Reshaping a nanobody against a DUF427 protein

The surface this nanobody covers is a mixed patch of strands, loops and short helical stretches, with aromatic and aliphatic side chains lying among charged ones. It belongs to a bacterial DUF427 domain-containing protein.

Target: MPRAIWNGRVIAESDDTVVVEGNHYFPRDAVRSEYLRASEKHTICVWKGRASYFSLQAEDERAEDAAWFYPKPFRPAARIGGRVAFGSGITIGE

Starting nanobody: QVQLVESGGGLVQVGGSLRLSCVVSGSIFEDGTVGWYRQAPGKRREMVADILSDDWALYAGSVKGRFTISRDNAKKTSYLQMNNVKPEDTGVYYCRLIHGGSYWGQGTQVTVSS

The predicted pose of the binder on its target:
Amino acid sequence: MPRAIWNGRVIAESDDTVVVEGNHYFPRDAVRSEYLRASEKHTICVWKGRASYFSLQAEDERAEDAAWFYPKPFRPAARIGGRVAFGSGITIGE
Amino acid sequence: QVQLVESGGGLVQVGGSLRLSCVVSGSIFEDGTVGWYRQAPGKRREMVADILSDDWALYAGSVKGRFTISRDNAKKTSYLQMNNVKPEDTGVYYCRLIHGGSYWGQGTQVTVSS
Repeated sequence: MPRAIWNGRVIAESDDTVVVEGNHYFPRDAVRSEYLRASEKHTICVWKGRASYFSLQAEDERAEDAAWFYPKPFRPAARIGGRVAFGSGITIGE
Repeated sequence: QVQLVESGGGLVQVGGSLRLSCVVSGSIFEDGTVGWYRQAPGKRREMVADILSDDWALYAGSVKGRFTISRDNAKKTSYLQMNNVKPEDTGVYYCRLIHGGSYWGQGTQVTVSS
């Protein structure tokens, strides 16, 4: 079962991830939302669409812009719509 | 230009309920993320809840299950329903709109008394 681990914390866990370009995209309900903080950052991918970002926060620890999702993906990326992926500093364990 | 006005703060007893409102002037509300933040005396401002433009609500662990964030795009308003309040919920509550950058309100005081 894929798990996203940040500083020893399991922040997401699901058998229902979609892997795109090496990134596990977790269902929203599998993410421990108490660690998510909305970010001003967005990026644009020519085939996935516009990504919105989250920072991670726990107590005194923070990872800026360490997670992202595509709320309205372009059609080729429809499978990852609304799912959350995690960047460097977050380990995906099995 | 873009202004956020919080209201509904006040005195509430432990275990009680209070509903905060944030009215946003301007046309950017529907595409933005709305957040509620709080700051107690001597502490840093901390996230309480965010609600994304597609109504996905995110909560800090300390308020999950007790507070509910919502938005009404027709009224350009976000609500924070605070239930079962605790003394640690005391502070100034600020509304935040994220749309390209952040816009902040002036805050509304919530005081939880025993």

Every structure and outcome here is a prediction, with no measured affinity behind it. Numbering runs sequentially along each chain, not by an antibody scheme. Each mutant is built from the best design so far and compared with it, and mutations always refer to the binder.

Q: Is G101E+S102N worth making? In CDR3, G101 grazes target E40, and S102 hydrogen bonds to it through backbone and side chain.

A: Probably not; binding is predicted to fall sharply, and no reliable pose emerges. A new acid may repel E40, or asparagine may spoil the serine's bonds.

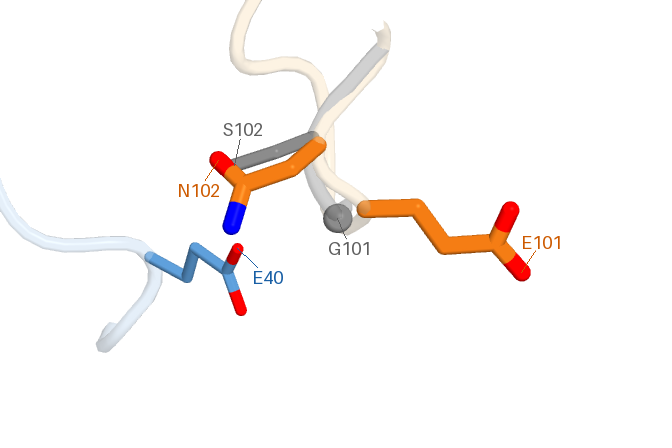
G101E+S102N overlaid on the earlier pose near target E40, with old side chains gray, new ones orange and target residues blue. These views use one predicted model apiece and draw its polar contacts as dashes; a bond that most other predictions lack is treated as absent in the text.

Q: Is G32A+L52T+G100A predicted to bind more weakly or more strongly? L52 in CDR2 packs against target F54 and F69, while G32 (CDR1) and G100 (CDR3) make no steady contact.

A: Stronger binding is predicted, and all three carry forward. T52 keeps only F69, A32 makes no steady contact, and A100 grazes target E40, H42 and R50. Binder E30 and H99 gain backbone hydrogen bonds to target K72 and H42, while contacts with target A38 fade. The alanines may steady the loops, but no mutation can be credited alone.

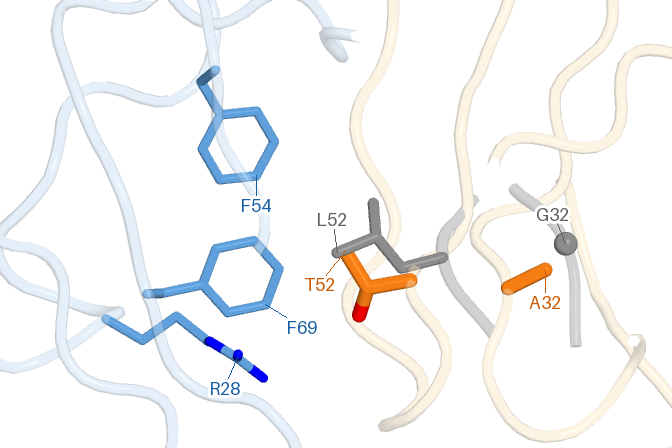
L52T and G32A, with target R28, F54 and F69.

Q: After S53E+D54Y+L58N, how well is the nanobody expected to bind? In CDR2, S53 brushes target P71 and K72, D54 salt bridges to R28 and touches P71, and L58 rests on target S33 and F54.

A: Probably far less well. The pose changes, putting E53 by target K41 and D65, Y54 on E64 and D65, and N58 at S88. Losing both a salt bridge and a hydrophobic contact may undo the original fit.

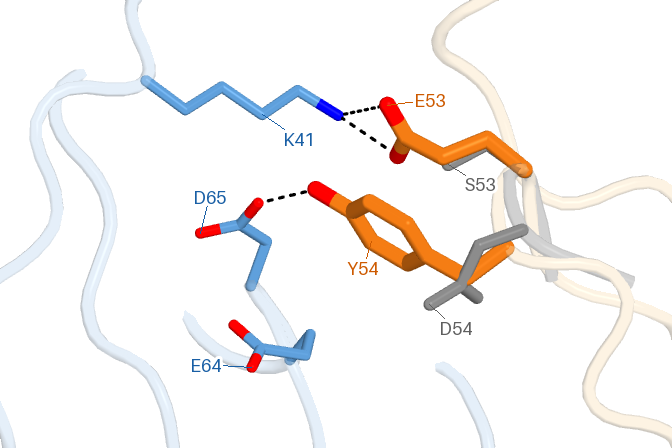
D54Y and S53E overlaid in the mutant's pose, with target K41, E64 and D65.

Q: What happens to predicted affinity with D54S alone, replacing the aspartate that pairs with target R28?

A: Predicted affinity falls steeply. S54 makes a backbone hydrogen bond to R28, but the salt bridge and P71 contact are gone. A small neutral side chain apparently cannot stand in for the charge pair.

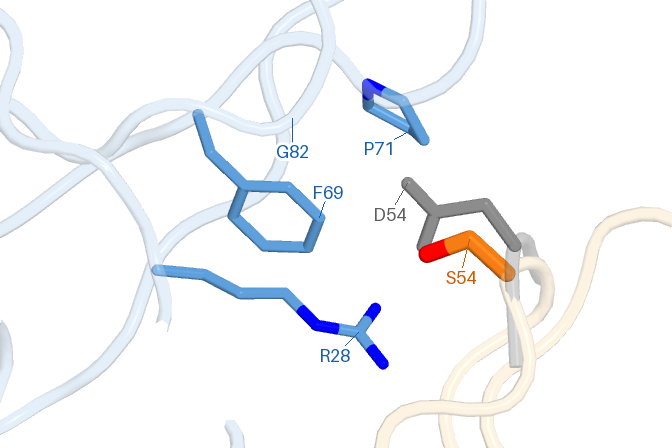
D54S, with target R28, F69, P71 and G82.

Q: Is S53I+H99Y+G101P worthwhile? S53 and G101 touch the target lightly, while H99 in CDR3 makes backbone hydrogen bonds to target H42 and R50 and packs against R50.

A: Probably not; a large loss of binding is predicted, with no dependable pose. Proline may distort CDR3, or the bulkier side chains may not fit.

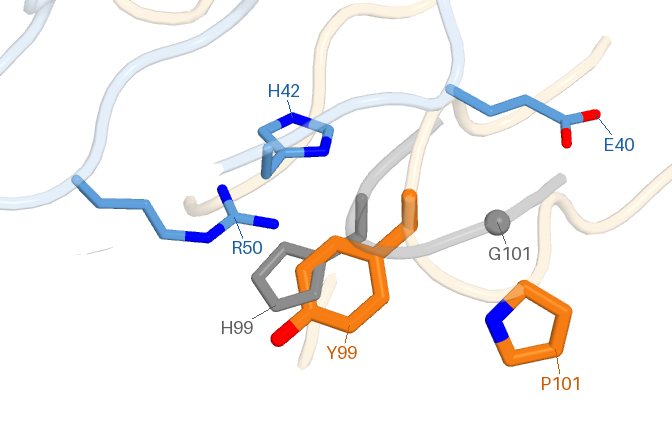
H99Y and G101P overlaid on the earlier pose, with target E40, H42 and R50.

Q: Is D31Q+I98N+A100Y expected to bind more weakly or more strongly? D31 in CDR1 salt bridges to target K72, I98 in CDR3 lies against E40, and A100 grazes that area.

A: Weaker binding is expected. N98 hydrogen bonds to E40 and Y100 barely reaches it, but Q31 loses K72. The pose shifts and binder D54 loses its bridge to R28. One new hydrogen bond seems poor compensation for two charge pairs.

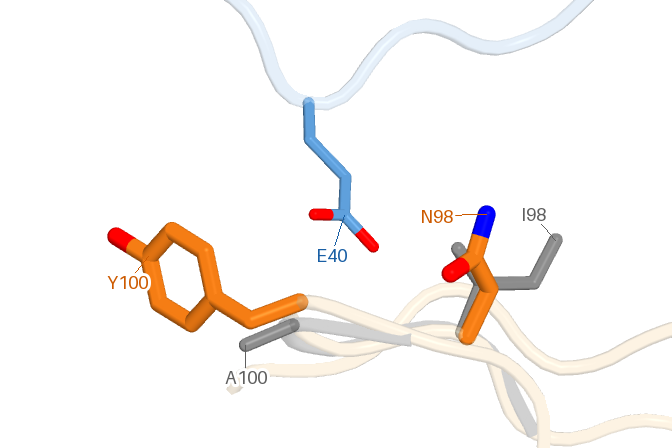
I98N and A100Y overlaid in the mutant's pose, with target E40.

Q: How well is it predicted to bind after R96I+S102D? Both CDR3 residues hold target E40, R96 by a salt bridge and S102 by a hydrogen bond.

A: Probably much less well, and the complex cannot be modelled with confidence. Removing the positive partner of E40 while adding an acid beside it plausibly turns attraction into repulsion.

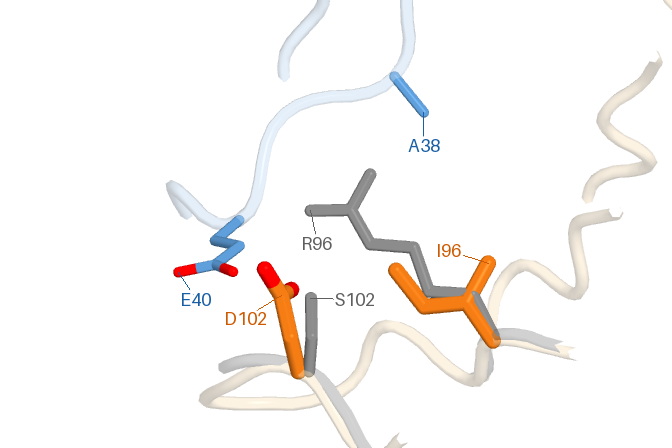
R96I+S102D overlaid on the earlier pose, with target A38 and E40.

Q: What does T52K+S53N do to computed affinity? T52 packs against target F69, and S53 skims P71 and K72.

A: Predicted affinity drops sharply, with no convincing pose. A long, charged lysine may sit badly against an aromatic ring with target R28 and K72 nearby, though the asparagine could contribute.

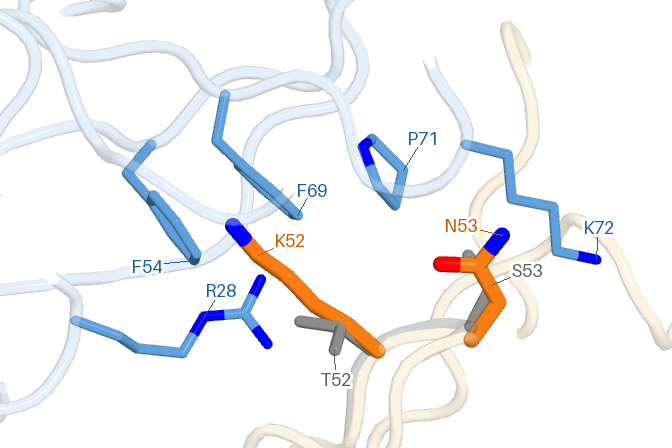
T52K+S53N overlaid on the earlier pose, with target R28, F54, F69, P71 and K72.

Q: Is D50G worth a try? D50 in CDR2 now only brushes target A38.

A: Probably not; binding is predicted to fall a long way, with no reliable pose. So faint a contact does not explain this. Glycine may loosen the nanobody's own structure.

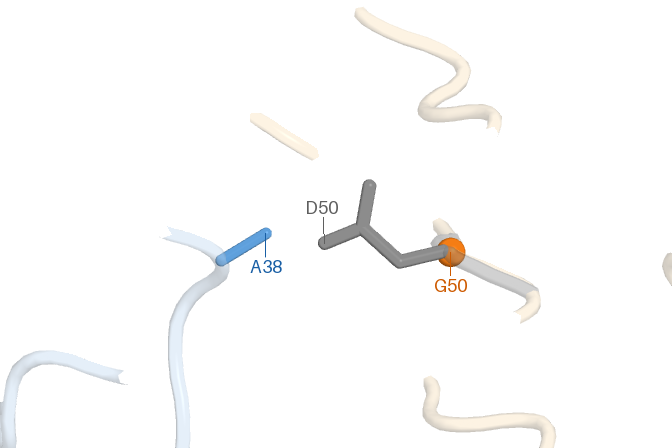
D50G overlaid on the earlier pose, with target A38.

Q: Is S53E alone predicted to bind more weakly or more strongly? The serine has only glancing contact with target P71 and K72.

A: The prediction is stronger binding, so it is kept. E53 packs against both residues. Its greater reach and a charge opposite to K72 may help, although no salt bridge appears. The earlier loss with S53E+D54Y+L58N therefore probably involves the other mutations.

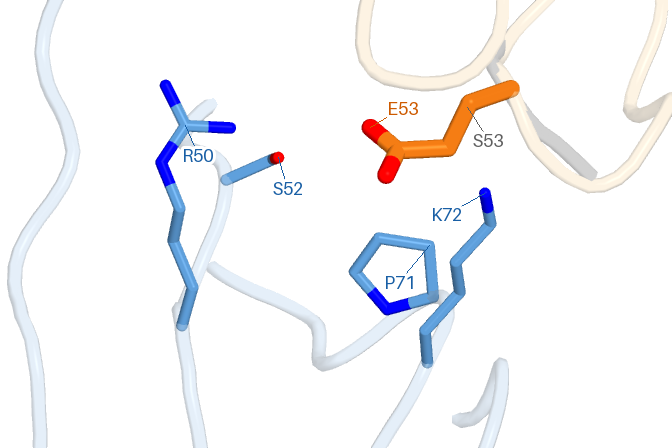
S53E, with target R50, S52, P71 and K72.

Q: How well is it expected to bind after E30S+T52L+W56F? E30 in CDR1 has a backbone hydrogen bond to target K72, T52 touches F69, and W56 in CDR2 spans R28, L36, F54 and V84.

A: Probably far less well, and no trustworthy pose is found. The starting design accommodates L52, so suspicion leans toward the lost acid or the smaller ring, which may cover less of the hydrophobic patch.

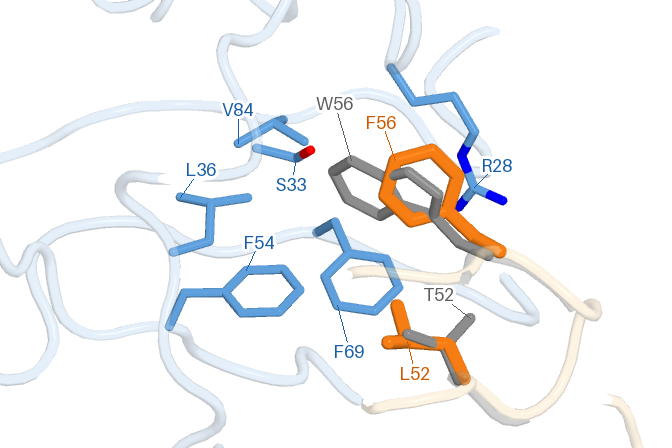
W56F and T52L overlaid on the earlier pose, with target R28, L36, F54, F69 and V84.

Q: What happens to predicted affinity with L58S? The leucine packs against target F54.

A: Computed affinity falls heavily. S58 touches target S33 instead, and binder H99 loses its bond to R50. Serine is probably too small and polar to cover the phenylalanine.

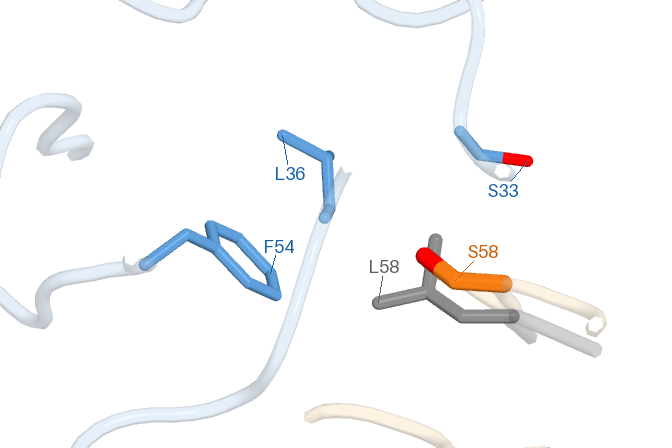
L58S, with target S33, L36 and F54.

Q: Is D50I+D54W+H99L worth making? D50 grazes target A38, D54 contacts R28 and P71, and H99 makes backbone bonds to H42 and R50.

A: Probably not; a large drop in binding is predicted. I50 packs against A38, W54 spreads over R28, F69, P71, G82 and R83, and L99 keeps only the H42 bond. The extra packing seems not to repay the lost salt bridge and backbone bonds, including the one from binder E30 to K72.

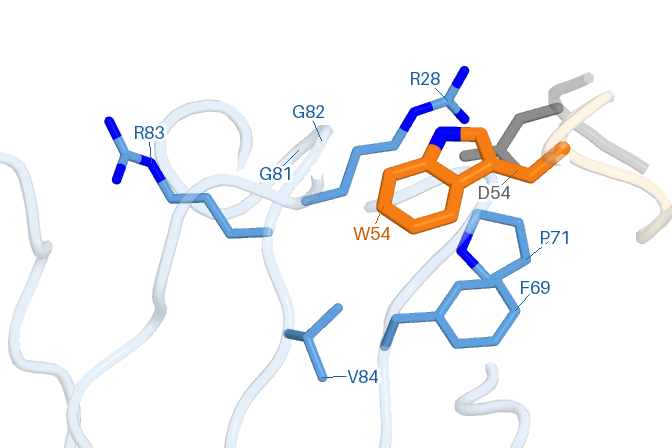
D54W, with target R28, F69, P71, G82 and R83.

Q: Is E53P+H99R expected to bind more weakly or more strongly? E53 rests on target P71 and K72, and H99 bonds to H42 and R50.

A: Much weaker binding is predicted. P53 has no steady contact, and R99 only grazes E40 and H42. Proline may bend CDR2, and arginine may be unwelcome beside target R50.

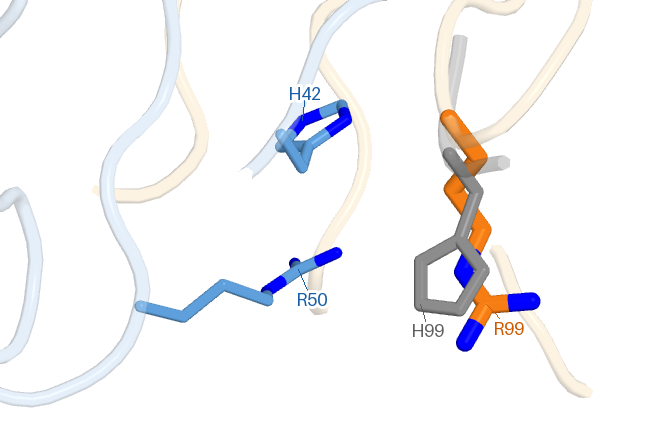
H99R, with target H42 and R50.

Q: How well is it predicted to bind after G101Q? The glycine just touches target E40.

A: Probably about as well as before, so the glycine stays. Q101 also grazes E40, and binder S102 regains a backbone bond to it. There seems to be room here, but no clear reward for a neutral side chain.

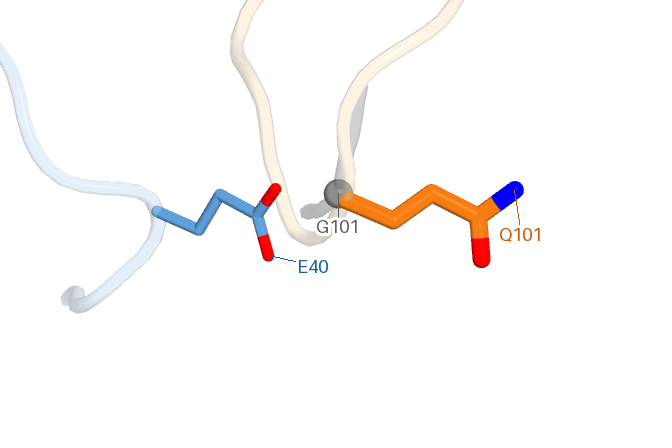
G101Q, with target E40.

Q: What does T33S+G101K do to computed affinity? T33 in CDR1 has no steady target contact, and G101 skims E40.

A: Predicted affinity rises, and both mutations carry forward. Binder S33 still makes no steady contact, and K101 only grazes E40. Elsewhere, D31 gains a backbone bond to target R50, E53 bonds to target S52, and W56 reaches V31. Lysine may attract E40 from a distance.

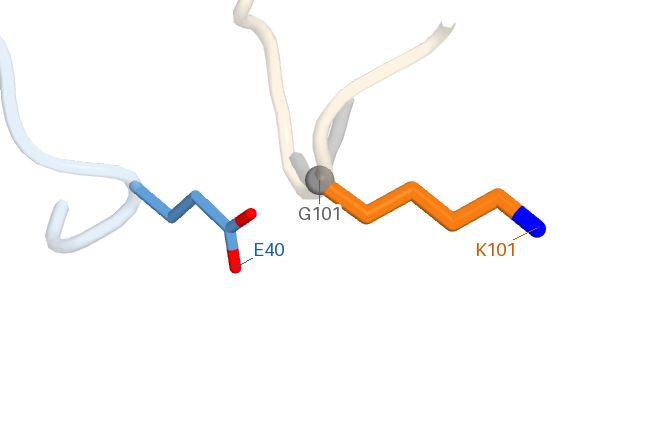
G101K, with target E40.

Q: Is K101G worthwhile, removing the lysine near target E40 while keeping binder S33?

A: Probably not; binding is predicted to fall sharply. G101 has no steady contact, the pose shifts, and CDR1 loses its links to target K72 and R50. This isolates the lysine as important in this design. With glutamine earlier making no difference, charge is a plausible reason.

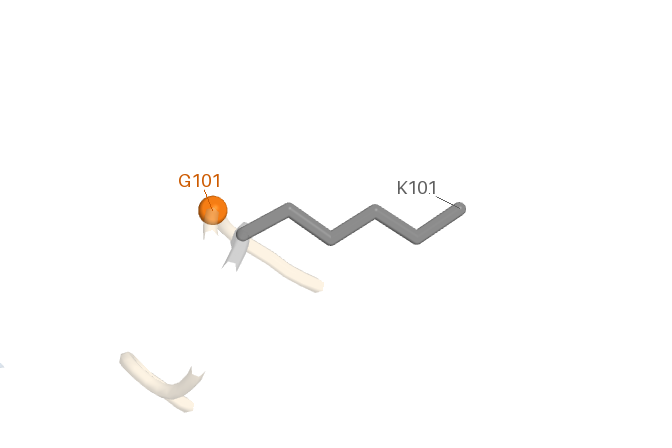
K101G overlaid in the mutant's pose, with no target residue close enough to draw.

Q: Is D31R+D54N+W56Q predicted to bind more weakly or more strongly? D31 holds target K72 and R50, D54 pairs with R28, and W56 covers the patch around L36 and F54.

A: Far weaker binding is expected, with no credible pose. Two salt bridges and a broad aromatic contact are removed at once, and R31 may repel K72.

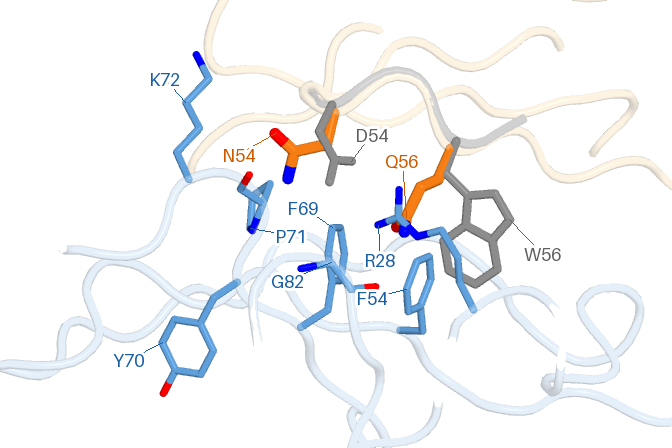
W56Q and D54N overlaid on the earlier pose, with target R28, F54, F69 and P71.

Q: How well is it expected to bind after D31E+D54E+A100Y? The aspartates pair with target K72 and R28, and A100 brushes E40 and R50.

A: Probably less well. E31 keeps the R50 backbone bond, E54 keeps P71, and Y100 packs against H42, but both salt bridges vanish. Side-chain length may matter as well as charge, or the tyrosine may nudge the interface.

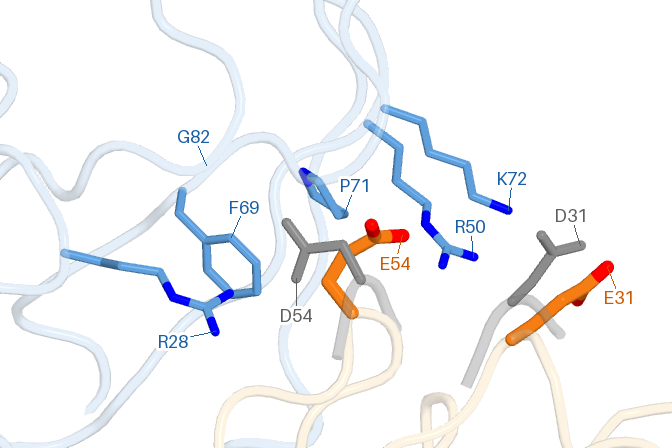
D54E and D31E, with target R28, R50, P71 and K72.

The best design overall is the T33S+G101K mutant, which carries G32A+T33S+L52T+S53E+G100A+G101K relative to the start. It has a confidently modelled interface and is predicted to bind far better than the original.

Final nanobody: QVQLVESGGGLVQVGGSLRLSCVVSGSIFEDASVGWYRQAPGKRREMVADITEDDWALYAGSVKGRFTISRDNAKKTSYLQMNNVKPEDTGVYYCRLIHAKSYWGQGTQVTVSS

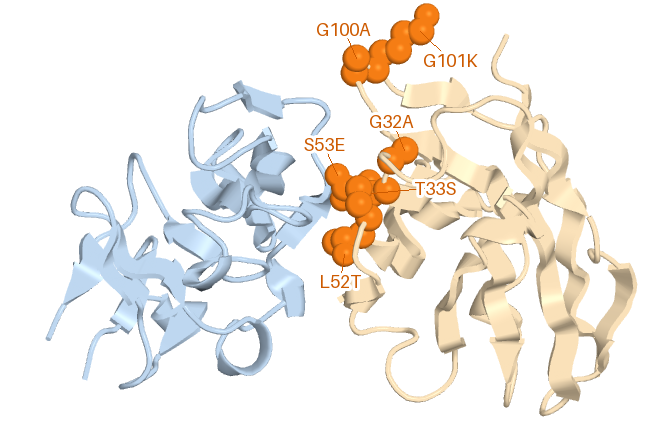
The final complex, with the target pale blue, the binder pale orange and side chains that differ from the start as orange spheres.

The predictions favor a binder with a hydrophobic core contact flanked by matched charges. Binder W56 and L58 cover target L36 and F54, with a compact T52 against F69. Aspartates at binder 31 and 54 pair with target K72 and R28, and glutamate at 53 lies against P71. Target E40 is best met by binder R96, I98 and S102, with a lysine nearby at 101, while E30 and H99 add backbone hydrogen bonds.

The predictions argue against replacing the aspartate at binder 54, shrinking L58, or putting glycine at 50 or back at 101. Less certainly, because these mutations come in groups, they also disfavor acids near target E40, prolines in the contact loops, a smaller side chain at binder 56 and trading salt bridges for bulk.